# Changing a nanobody against a WG repeat-containing protein

The target was a WG repeat-containing protein from Candidatus Wildermuthbacteria.

Target sequence: MSSELLAQYDSVDRFFDGFARVKKKDKEFHICPDGTPAYKERYDCVSPVFSPEGLAWVREAGQWFHIRRDGKPAYTERYDSVGPFFQGRALVRKGGSYFRITPDGKPVE

Starting nanobody, numbered sequentially along the chain: QVQLVESGGGLVQAGGSLRLSCVVSGSISYIASMGWYRQAPGKQRELVAAILTGDDPFYVDSVKGRFTISKDNAKKTVYLQMNSLKPEDTADYFCNLEIYNRGARSVWGQGTQVTVSS

The two are predicted to dock like this:
């Protein structure tokens, strides 16, 4: 891990399963073990970790959703709130309704 | 090792109130979610309330307006305030954390019994 690379970040969380959350200029994203960004996208907030399904919650422009390890949205839907994925499901809220989704954003019961 | 200890259960008359507490101890890398579940005899364990991202609470319809989930990060404690209790609320109540601690796992307390008499 290069100390010069880590110095560019406003904060660096502890690594978990090969990724760490960092803050830079009011944005959050993840870095690899060598200290370089894991992806080019930047978000207002991100989960410190990816779930075992390889998904992390994020917030951008007041909307919540999940991203893959490559930093791209896992689906096109956006929610008022989301939970983390656990055993293939995440609880989400939209329009006053709560329901669970699969990793591709499709509702289940 | 992560441990959850529930307290605050007991026997209460219908219409009464109880406040459940769940104290979290041990080394935790990341808490993915926090929730309260309940299980009546012979029934499956069911989610009652959870805290989602952004501290947004979720409640099942049968308790909405009567129960309030909250947390105190400084005390490492999750609460369930139960008001206007009904006999149908009688169950063992369990605190649950979903954590990422060398993999994803669900951690449960031993439960605290709530009995609501008519």
């Amino acid at each position: 891990m290069s100390s010069e690379l880590l110095a560019q970040y406003d904060s660096v969380d502890r690594f978990f399963d090969g990724f760490a959350r960092v803050k830079k200029k009011d944005k959050e994203f993840h870095i690899c073990p060598d200290g370089t960004p894991a992806y080019k996208e930047r978000y207002d907030c991100v989960s410190p970790v990816f779930s075992p399904e390889g998904l992390a919650w994020v917030r951008e422009a007041g909307q919540w959703f999940h991203i893959r390890r490559d930093g791209k949205p896992a689906y096109t839907e956006r929610y008022d709130s989301v939970g983390p994925f656990f055993q293939g499901r995440a609880l989400v809220r939209k329009g006053g309704s709560y329901f669970r989704i699969t990793p591709d954003g499709k509702p289940v019961e | 090792q992560v441990q959850l200890v529930e307290s605050g259960g007991g026997l209460v008359q219908a219409g009464g109130s109880l406040r459940l507490s769940c104290v979290v101890s041990g080394s935790i890398s990341y808490i993915a979610s926090m929730g309260w579940y309940r299980q009546a005899p012979g029934k499956q364990r069911e989610l009652v309330a959870a805290i989602l991202t952004g501290d947004d609470p979720f409640y099942v319809d049968s308790v909405k307006g009567r129960f309030t989930i909250s947390k105190d990060n400084a005390k490492k404690t999750v609460y369930l305030q139960m008001n206007s209790l009904k006999p149908e609320d009688t169950a063992d109540y369990f605190c649950n954390l979903e954590i990422y601690n060398r993999g994803a796992r669900s951690v449960w307390g031993q439960g605290t019994q709530v009995t609501v008499s008519s």

All structures and binding effects described here were predicted by computation rather than measured.

## F58L/N101R

Once F58L/N101R was made, the binder was predicted to grip the target about as tightly as the starting design, which remained the baseline. In CDR2, F58 had rested against target L91 and Y98, and the smaller leucine reached only Y98. In CDR3, N101 had grazed target F16, while arginine found no steady partner. The lost contacts apparently mattered little in this combination.

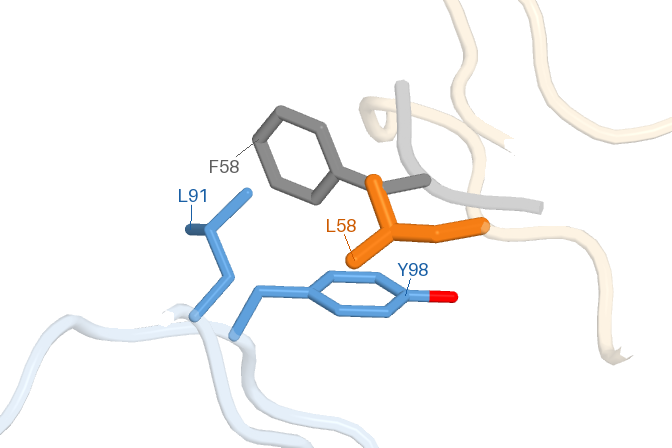
F58L beside target L91 and Y98, with the old side chain in gray, the new one in orange and target residues in blue. The close-ups each come from a single predicted structure, whose polar contacts are dashed; the description keeps to bonds found in a majority of the models.

## L52I

With L52I, predicted affinity was preserved, and the baseline stayed as it was. The CDR2 leucine had leaned on target L91 and Y98, whereas isoleucine, which branches closer to the backbone, met G83. Neighboring binder T53 lost its contact with target W57 and its hydrogen bond to the V82 backbone. The contacts did not explain why those losses were tolerated.

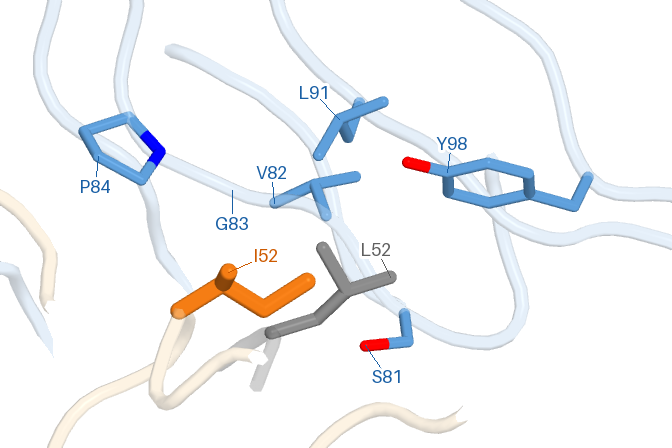
L52I among target V82, G83, L91 and Y98.

## S29R

Binding was computed for S29R, and the change helped. Serine in CDR1 had touched target F16. Arginine kept that contact and added a salt bridge to target D17, so its length and positive charge probably suited a spot where an acid lay next to an aromatic ring. This candidate became the baseline.

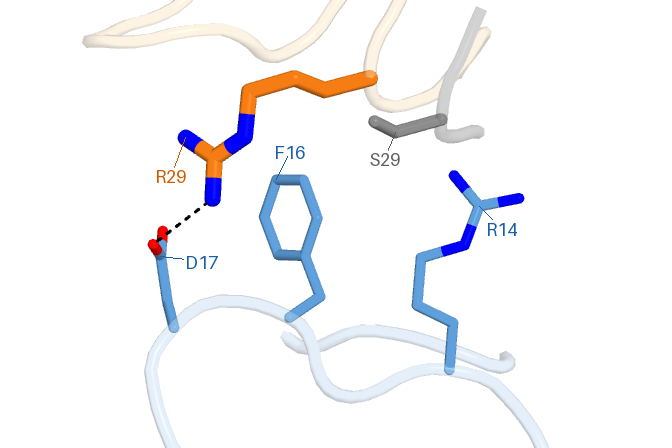
S29R near target R14, F16 and D17.

## D56E/F58H

D56E/F58H made the nanobody a far looser binder than the baseline in the prediction, and it was dropped. In CDR2, D56 had formed a hydrogen bond to target S81 and a salt bridge to R93, while F58 covered target L91 and Y98. The candidate could not be placed reliably on the target, leaving no new contacts to inspect. A longer acid might have fitted poorly, or the more polar histidine might have, but the effects could not be separated.

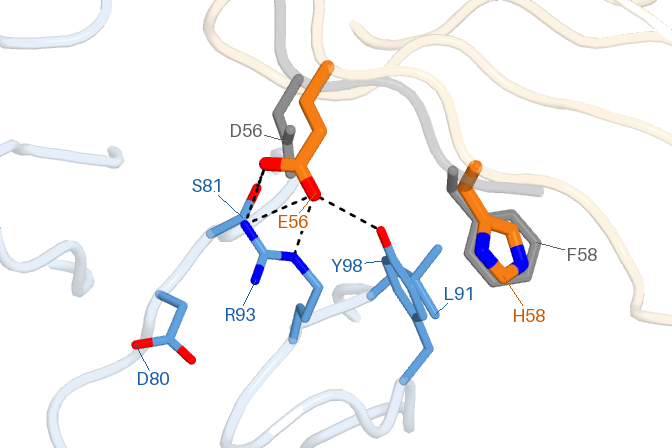
D56E/F58H with target S81, L91, R93 and Y98.

## I28V

Per the model, I28V probably lowered affinity, so isoleucine stayed. Neither side chain at this CDR1 position made lasting contact with the target. Binder S33, L52 and T53 actually gained contacts, with target P84, Y98 and V82 respectively, so the interface did not account for the decline. The missing methyl group may have helped support the loop.

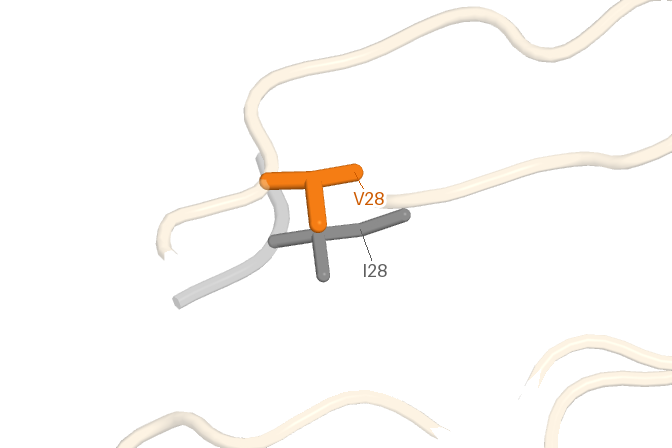
I28V, with no target residue close enough to be drawn.

## A104F

For A104F, the direction of predicted binding was upward. Alanine in CDR3 had sat against target F86, whereas phenylalanine lay across V49, S51 and P52, plausibly burying more of a largely nonpolar surface.

Other contacts shifted with it. Binder Y100 gave up target S51 and P52. Binder R29 lost its salt bridge to target D17, gained a hydrogen bond to the F15 backbone and settled against R14, despite their like charges. The candidate became the baseline, now carrying S29R/A104F.

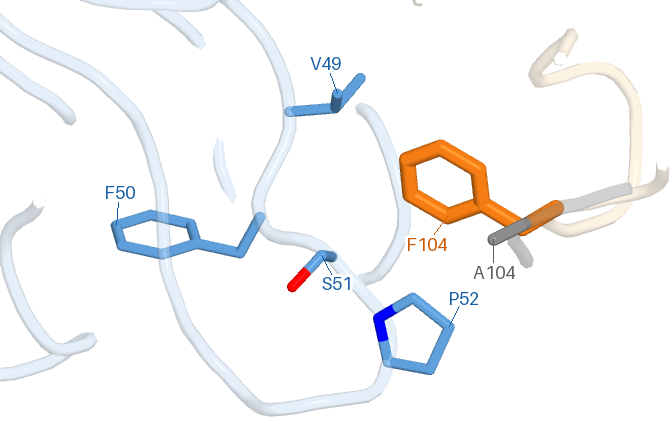
A104F near target V49, S51 and P52, with the old binder laid onto the new pose.

## R29F

Once R29F was made, the binder was expected to hold the target more loosely than the baseline did. Phenylalanine still touched target R14 and F16 and removed the clash of positive charges, but it could not donate arginine's hydrogen bond to the F15 backbone. Binder Y30 also traded its contact with target F16 for a hydrogen bond to W57. Arginine's polar reach seemed worth the nearby repulsion, and R29 was kept.

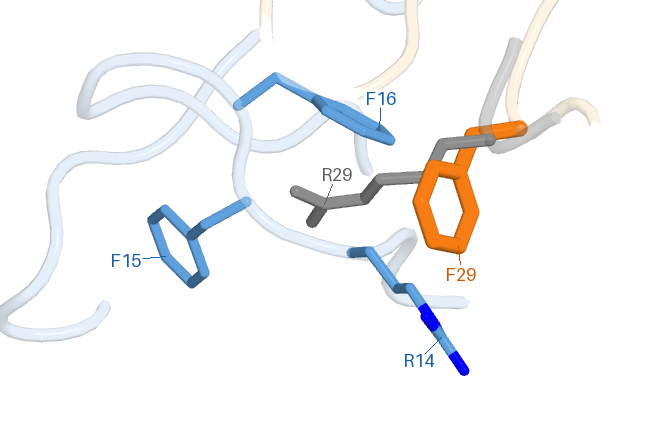
R29F beside target R14, F15 and F16.

## R105K

Where R105K was made, modelled affinity held steady. Neither arginine nor lysine at this CDR3 position engaged the target consistently, and the charge was conserved, so there was presumably little to disturb. The baseline retained R105.

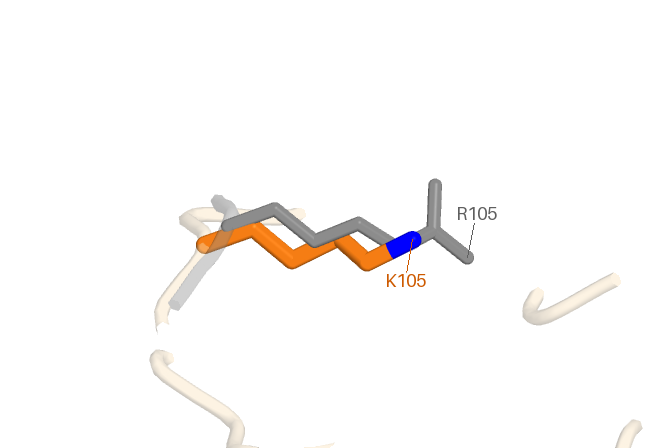
R105K, with no target residue near enough to appear.

## S33E

Binding was modelled for S33E, and the change hurt. In CDR1, both serine and glutamate touched target P84, while binder R29 lost its contact with target R14. Proline offered nothing to balance a carboxylate, and the new acid may also have been repelled by binder E98, which sat on nearby target F86. The candidate was set aside.

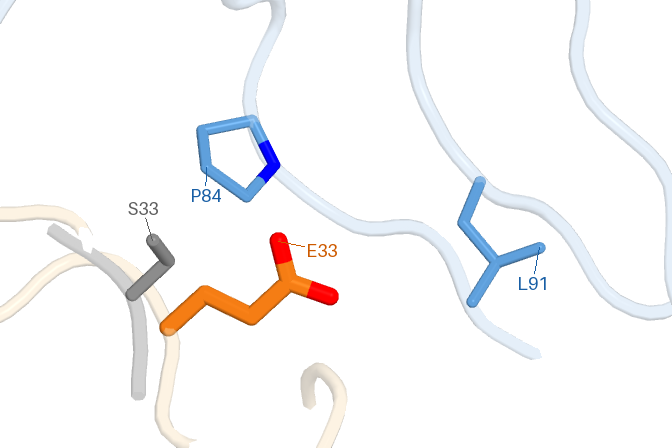
S33E next to target P84 and L91.

## E98F/F104S

Relative to the baseline, E98F/F104S gave a much looser predicted binder and was not kept. Phenylalanine at CDR3 position 98 met target F86, as glutamate had. Serine at 104 retained target P52 but let go of V49 and S51. Binder Y30 also lost target F16, and binder L52 lost V82. Removing the ring at 104 was a plausible cost, given the earlier A104F result, although neither change was tested alone.

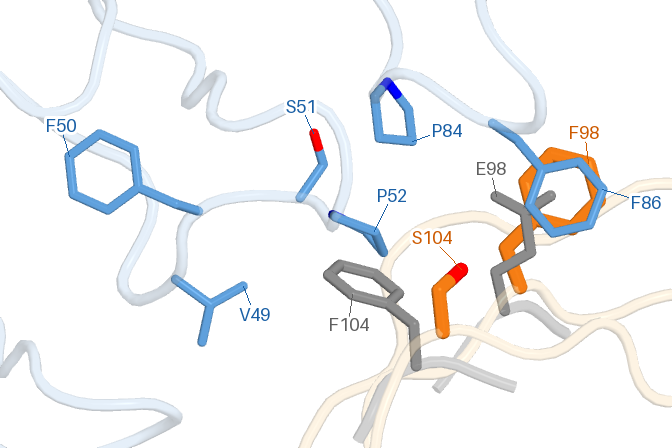
E98F/F104S with target V49, S51, P52 and F86.

## E98V/Y100W

According to the model, E98V/Y100W probably reduced affinity, leaving the baseline in place. Valine did not maintain glutamate's contact with target F86. Tryptophan at CDR3 position 100 covered target F16, D17 and V49 as tyrosine had, but without the hydrogen bond to the D17 backbone. Binder R29 also came away from target R14. Any of these losses could have contributed.

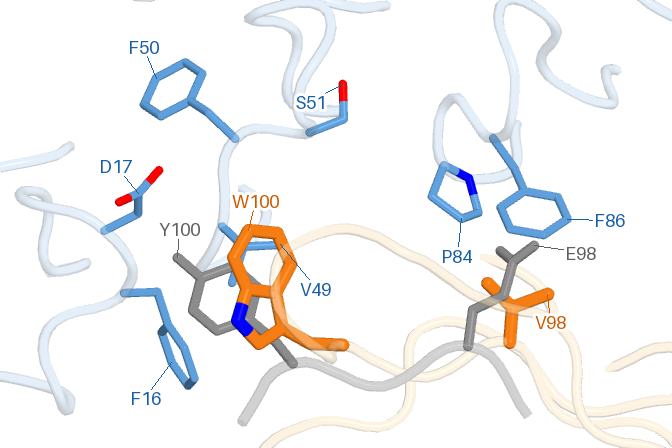
E98V/Y100W with target F16, D17, V49 and F86.

## S33E/E98K

With S33E/E98K, predicted binding moved sharply upward. The direct partners were unchanged, with position 33 on target P84 and position 98 on F86. Elsewhere, binder framework residues L47 and K64 gained contacts with target L91 and Y98, respectively. That tyrosine lost its contact with binder L52 and its hydrogen bond to binder D56.

S33E alone had hurt on this same baseline, so adding E98K reversed its outcome. One reading was that two mutually repelling acids had become a complementary charge pair within the binder, steadying the face presented to the target. That remained an inference, and E98K was not tested with serine at 33. Both changes entered the baseline.

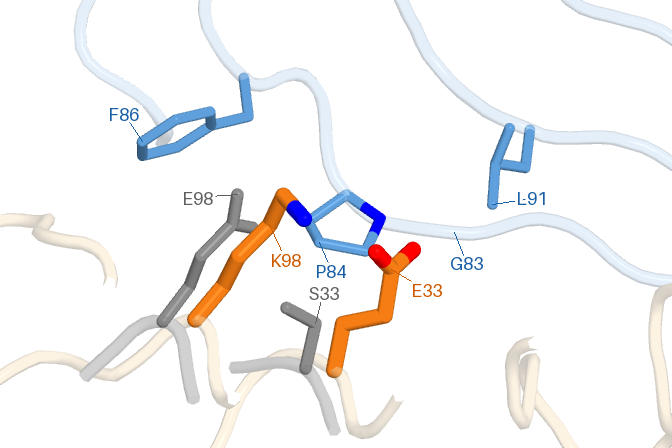
S33E/E98K near target G83, P84, F86 and L91.

## L52F/T53S

Once L52F/T53S was made, the binder's predicted grip was far looser than the new baseline's. L52 had fitted against target S81, V82, L91 and V92, while phenylalanine met V82, G83 and L91. T53 had nestled against target W57, W64 and V82, hydrogen bonding to the V82 backbone through both its main chain and its side chain. Serine kept only W57, and binder D56 no longer rested against target S81. Extra bulk at 52, the missing methyl at 53, or both may have unseated CDR2, and the pair was discarded.

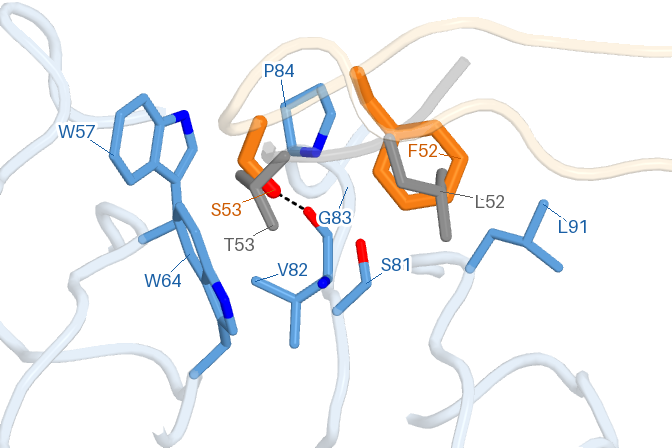
L52F/T53S among target W57, W64, S81, V82 and L91.

## T53V/F58A

With T53V/F58A, computed affinity slipped, and the baseline stood. Valine, close to threonine in shape, kept target W57, W64 and the main-chain hydrogen bond with V82, and its backbone gained a bond to S81. It had no hydroxyl to offer the V82 backbone, however. Alanine at 58 retained target Y98 but lost L91 and F99. Either the missing hydroxyl or the reduced nonpolar cover could have been responsible.

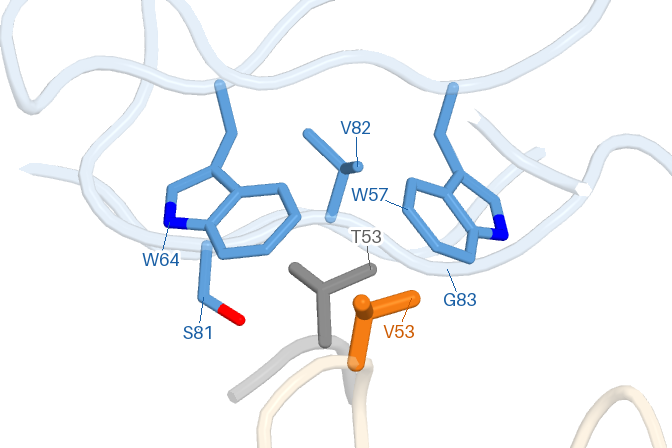
T53V beside target W57, W64, S81 and V82.

## T53Y

Binding was computed for T53Y, which hurt it badly. Tyrosine still touched target W57 and W64 but lost threonine's contact and hydrogen bonds with V82. Binder L52 and D56 no longer lay against target S81, and binder K64 left target Y98. The large ring probably held the loop away from the target strand, and threonine was retained.

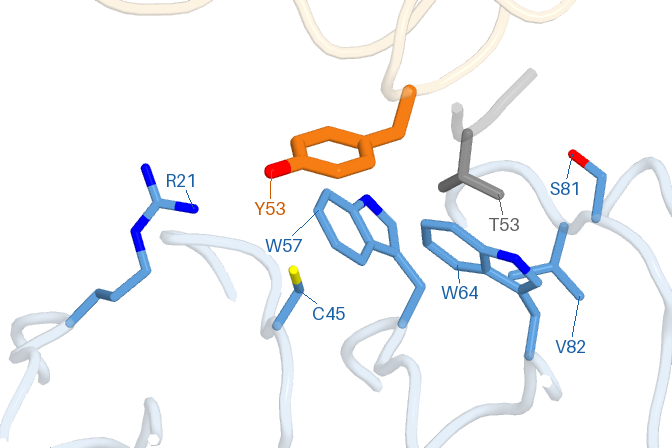
T53Y with target W57, W64, S81 and V82.

## G54T

G54T was predicted to make the nanobody a far looser binder than the baseline. Glycine in CDR2 had only brushed target W64, whereas threonine pressed against it and hydrogen bonded to S81. Next door, however, binder T53 lost its contacts with target W64 and V82 and its main-chain bond to V82. Glycine's small size or backbone freedom probably allowed T53 to seat, and G54 stayed.

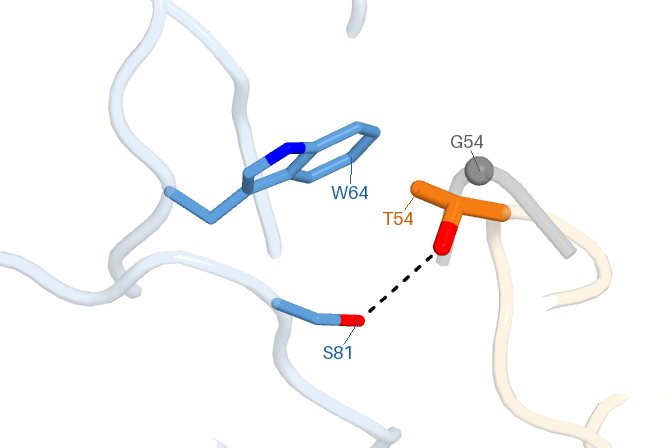
G54T next to target W64 and S81.

## L52Y

Per the model, L52Y probably lowered affinity by a large margin, so it was not adopted. Like phenylalanine before it, tyrosine touched target V82, G83 and L91 and gave up leucine's contacts with S81 and V92. Binder T53 lost its main-chain bond to target V82, while binder L47 and D56 lost packing against L91 and S81, respectively. This single change suggested that an aromatic ring was too bulky here.

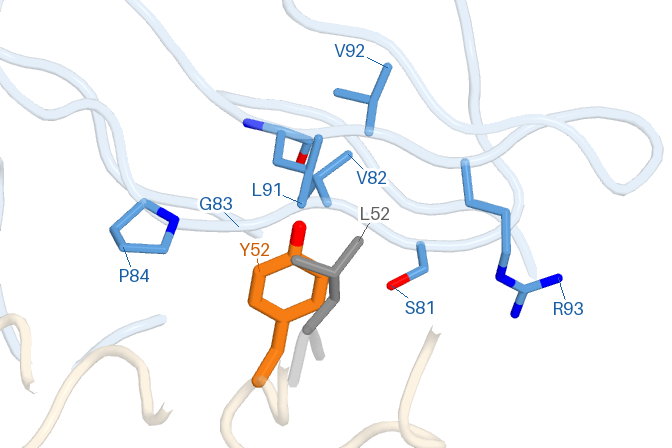
L52Y among target S81, V82, G83, L91 and V92.

## R105V

For R105V, predicted binding moved in neither direction. Arginine and valine each only skimmed target F86. Together with the lysine result, this suggested that neither length nor charge mattered much at 105. The baseline was unchanged.

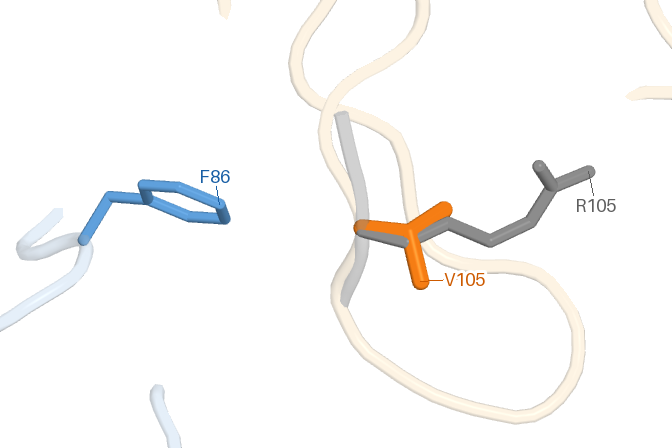
R105V near target F86.

## E33V

Once E33V was made, the binder was expected to grip far more loosely than the baseline, and E33 was kept. Valine touched target P84 as glutamate had, but binder L47, L52 and K64 lost their respective contacts with target L91, V82 and Y98. The framework contacts that had arrived with S33E/E98K thus disappeared with the acid, which supported a partnership between E33 and K98 without proving it.

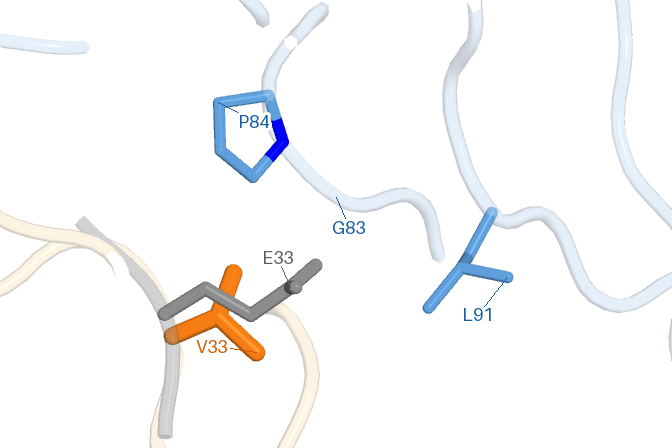
E33V beside target G83, P84 and L91.

## S29R/S33E/E98K/A104F

The best design overall carried S29R/S33E/E98K/A104F. It was predicted to bind far better than the starting nanobody, and its interface was modelled with confidence.

Final sequence: QVQLVESGGGLVQAGGSLRLSCVVSGSIRYIAEMGWYRQAPGKQRELVAAILTGDDPFYVDSVKGRFTISKDNAKKTVYLQMNSLKPEDTADYFCNLKIYNRGFRSVWGQGTQVTVSS

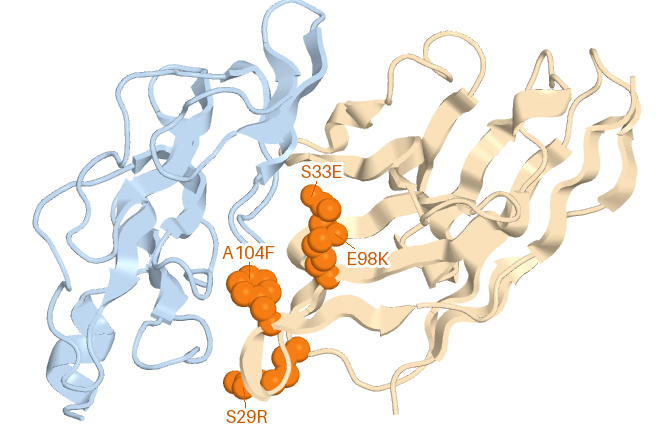
The whole final complex, with the target in pale blue, the binder in pale orange and the side chains of S29R/S33E/E98K/A104F as orange spheres.

## What this target wanted from a binder

The predictions favored a compact CDR2 seated against the target strand at S81 and V82. That meant an aliphatic residue at binder position 52, glycine at 54, and threonine at 53 to meet target W57 and W64 while hydrogen bonding to the V82 backbone. Alongside them, binder D56 paired with target R93, and F58 covered target L91, Y98 and F99, although neither position was changed alone.

Against the target's loops, the predictions favored arginine at binder position 29, beside target F16, and phenylalanine at 104, which finished against target P52 and F86. Binder Y30 and Y100 supplied further aromatic cover over target F16 and V49. The largest predicted gain came from glutamate at 33 together with lysine at 98, over target P84 and F86, accompanied by framework contacts from binder L47 and K64.

The predictions argued against aromatic bulk at binder positions 52 and 53, threonine at 54, phenylalanine at 29, acids at both 33 and 98, and replacing E33 with valine once K98 was present. Position 105 tolerated both substitutions tried, but I28 was better left intact even without a steady target contact.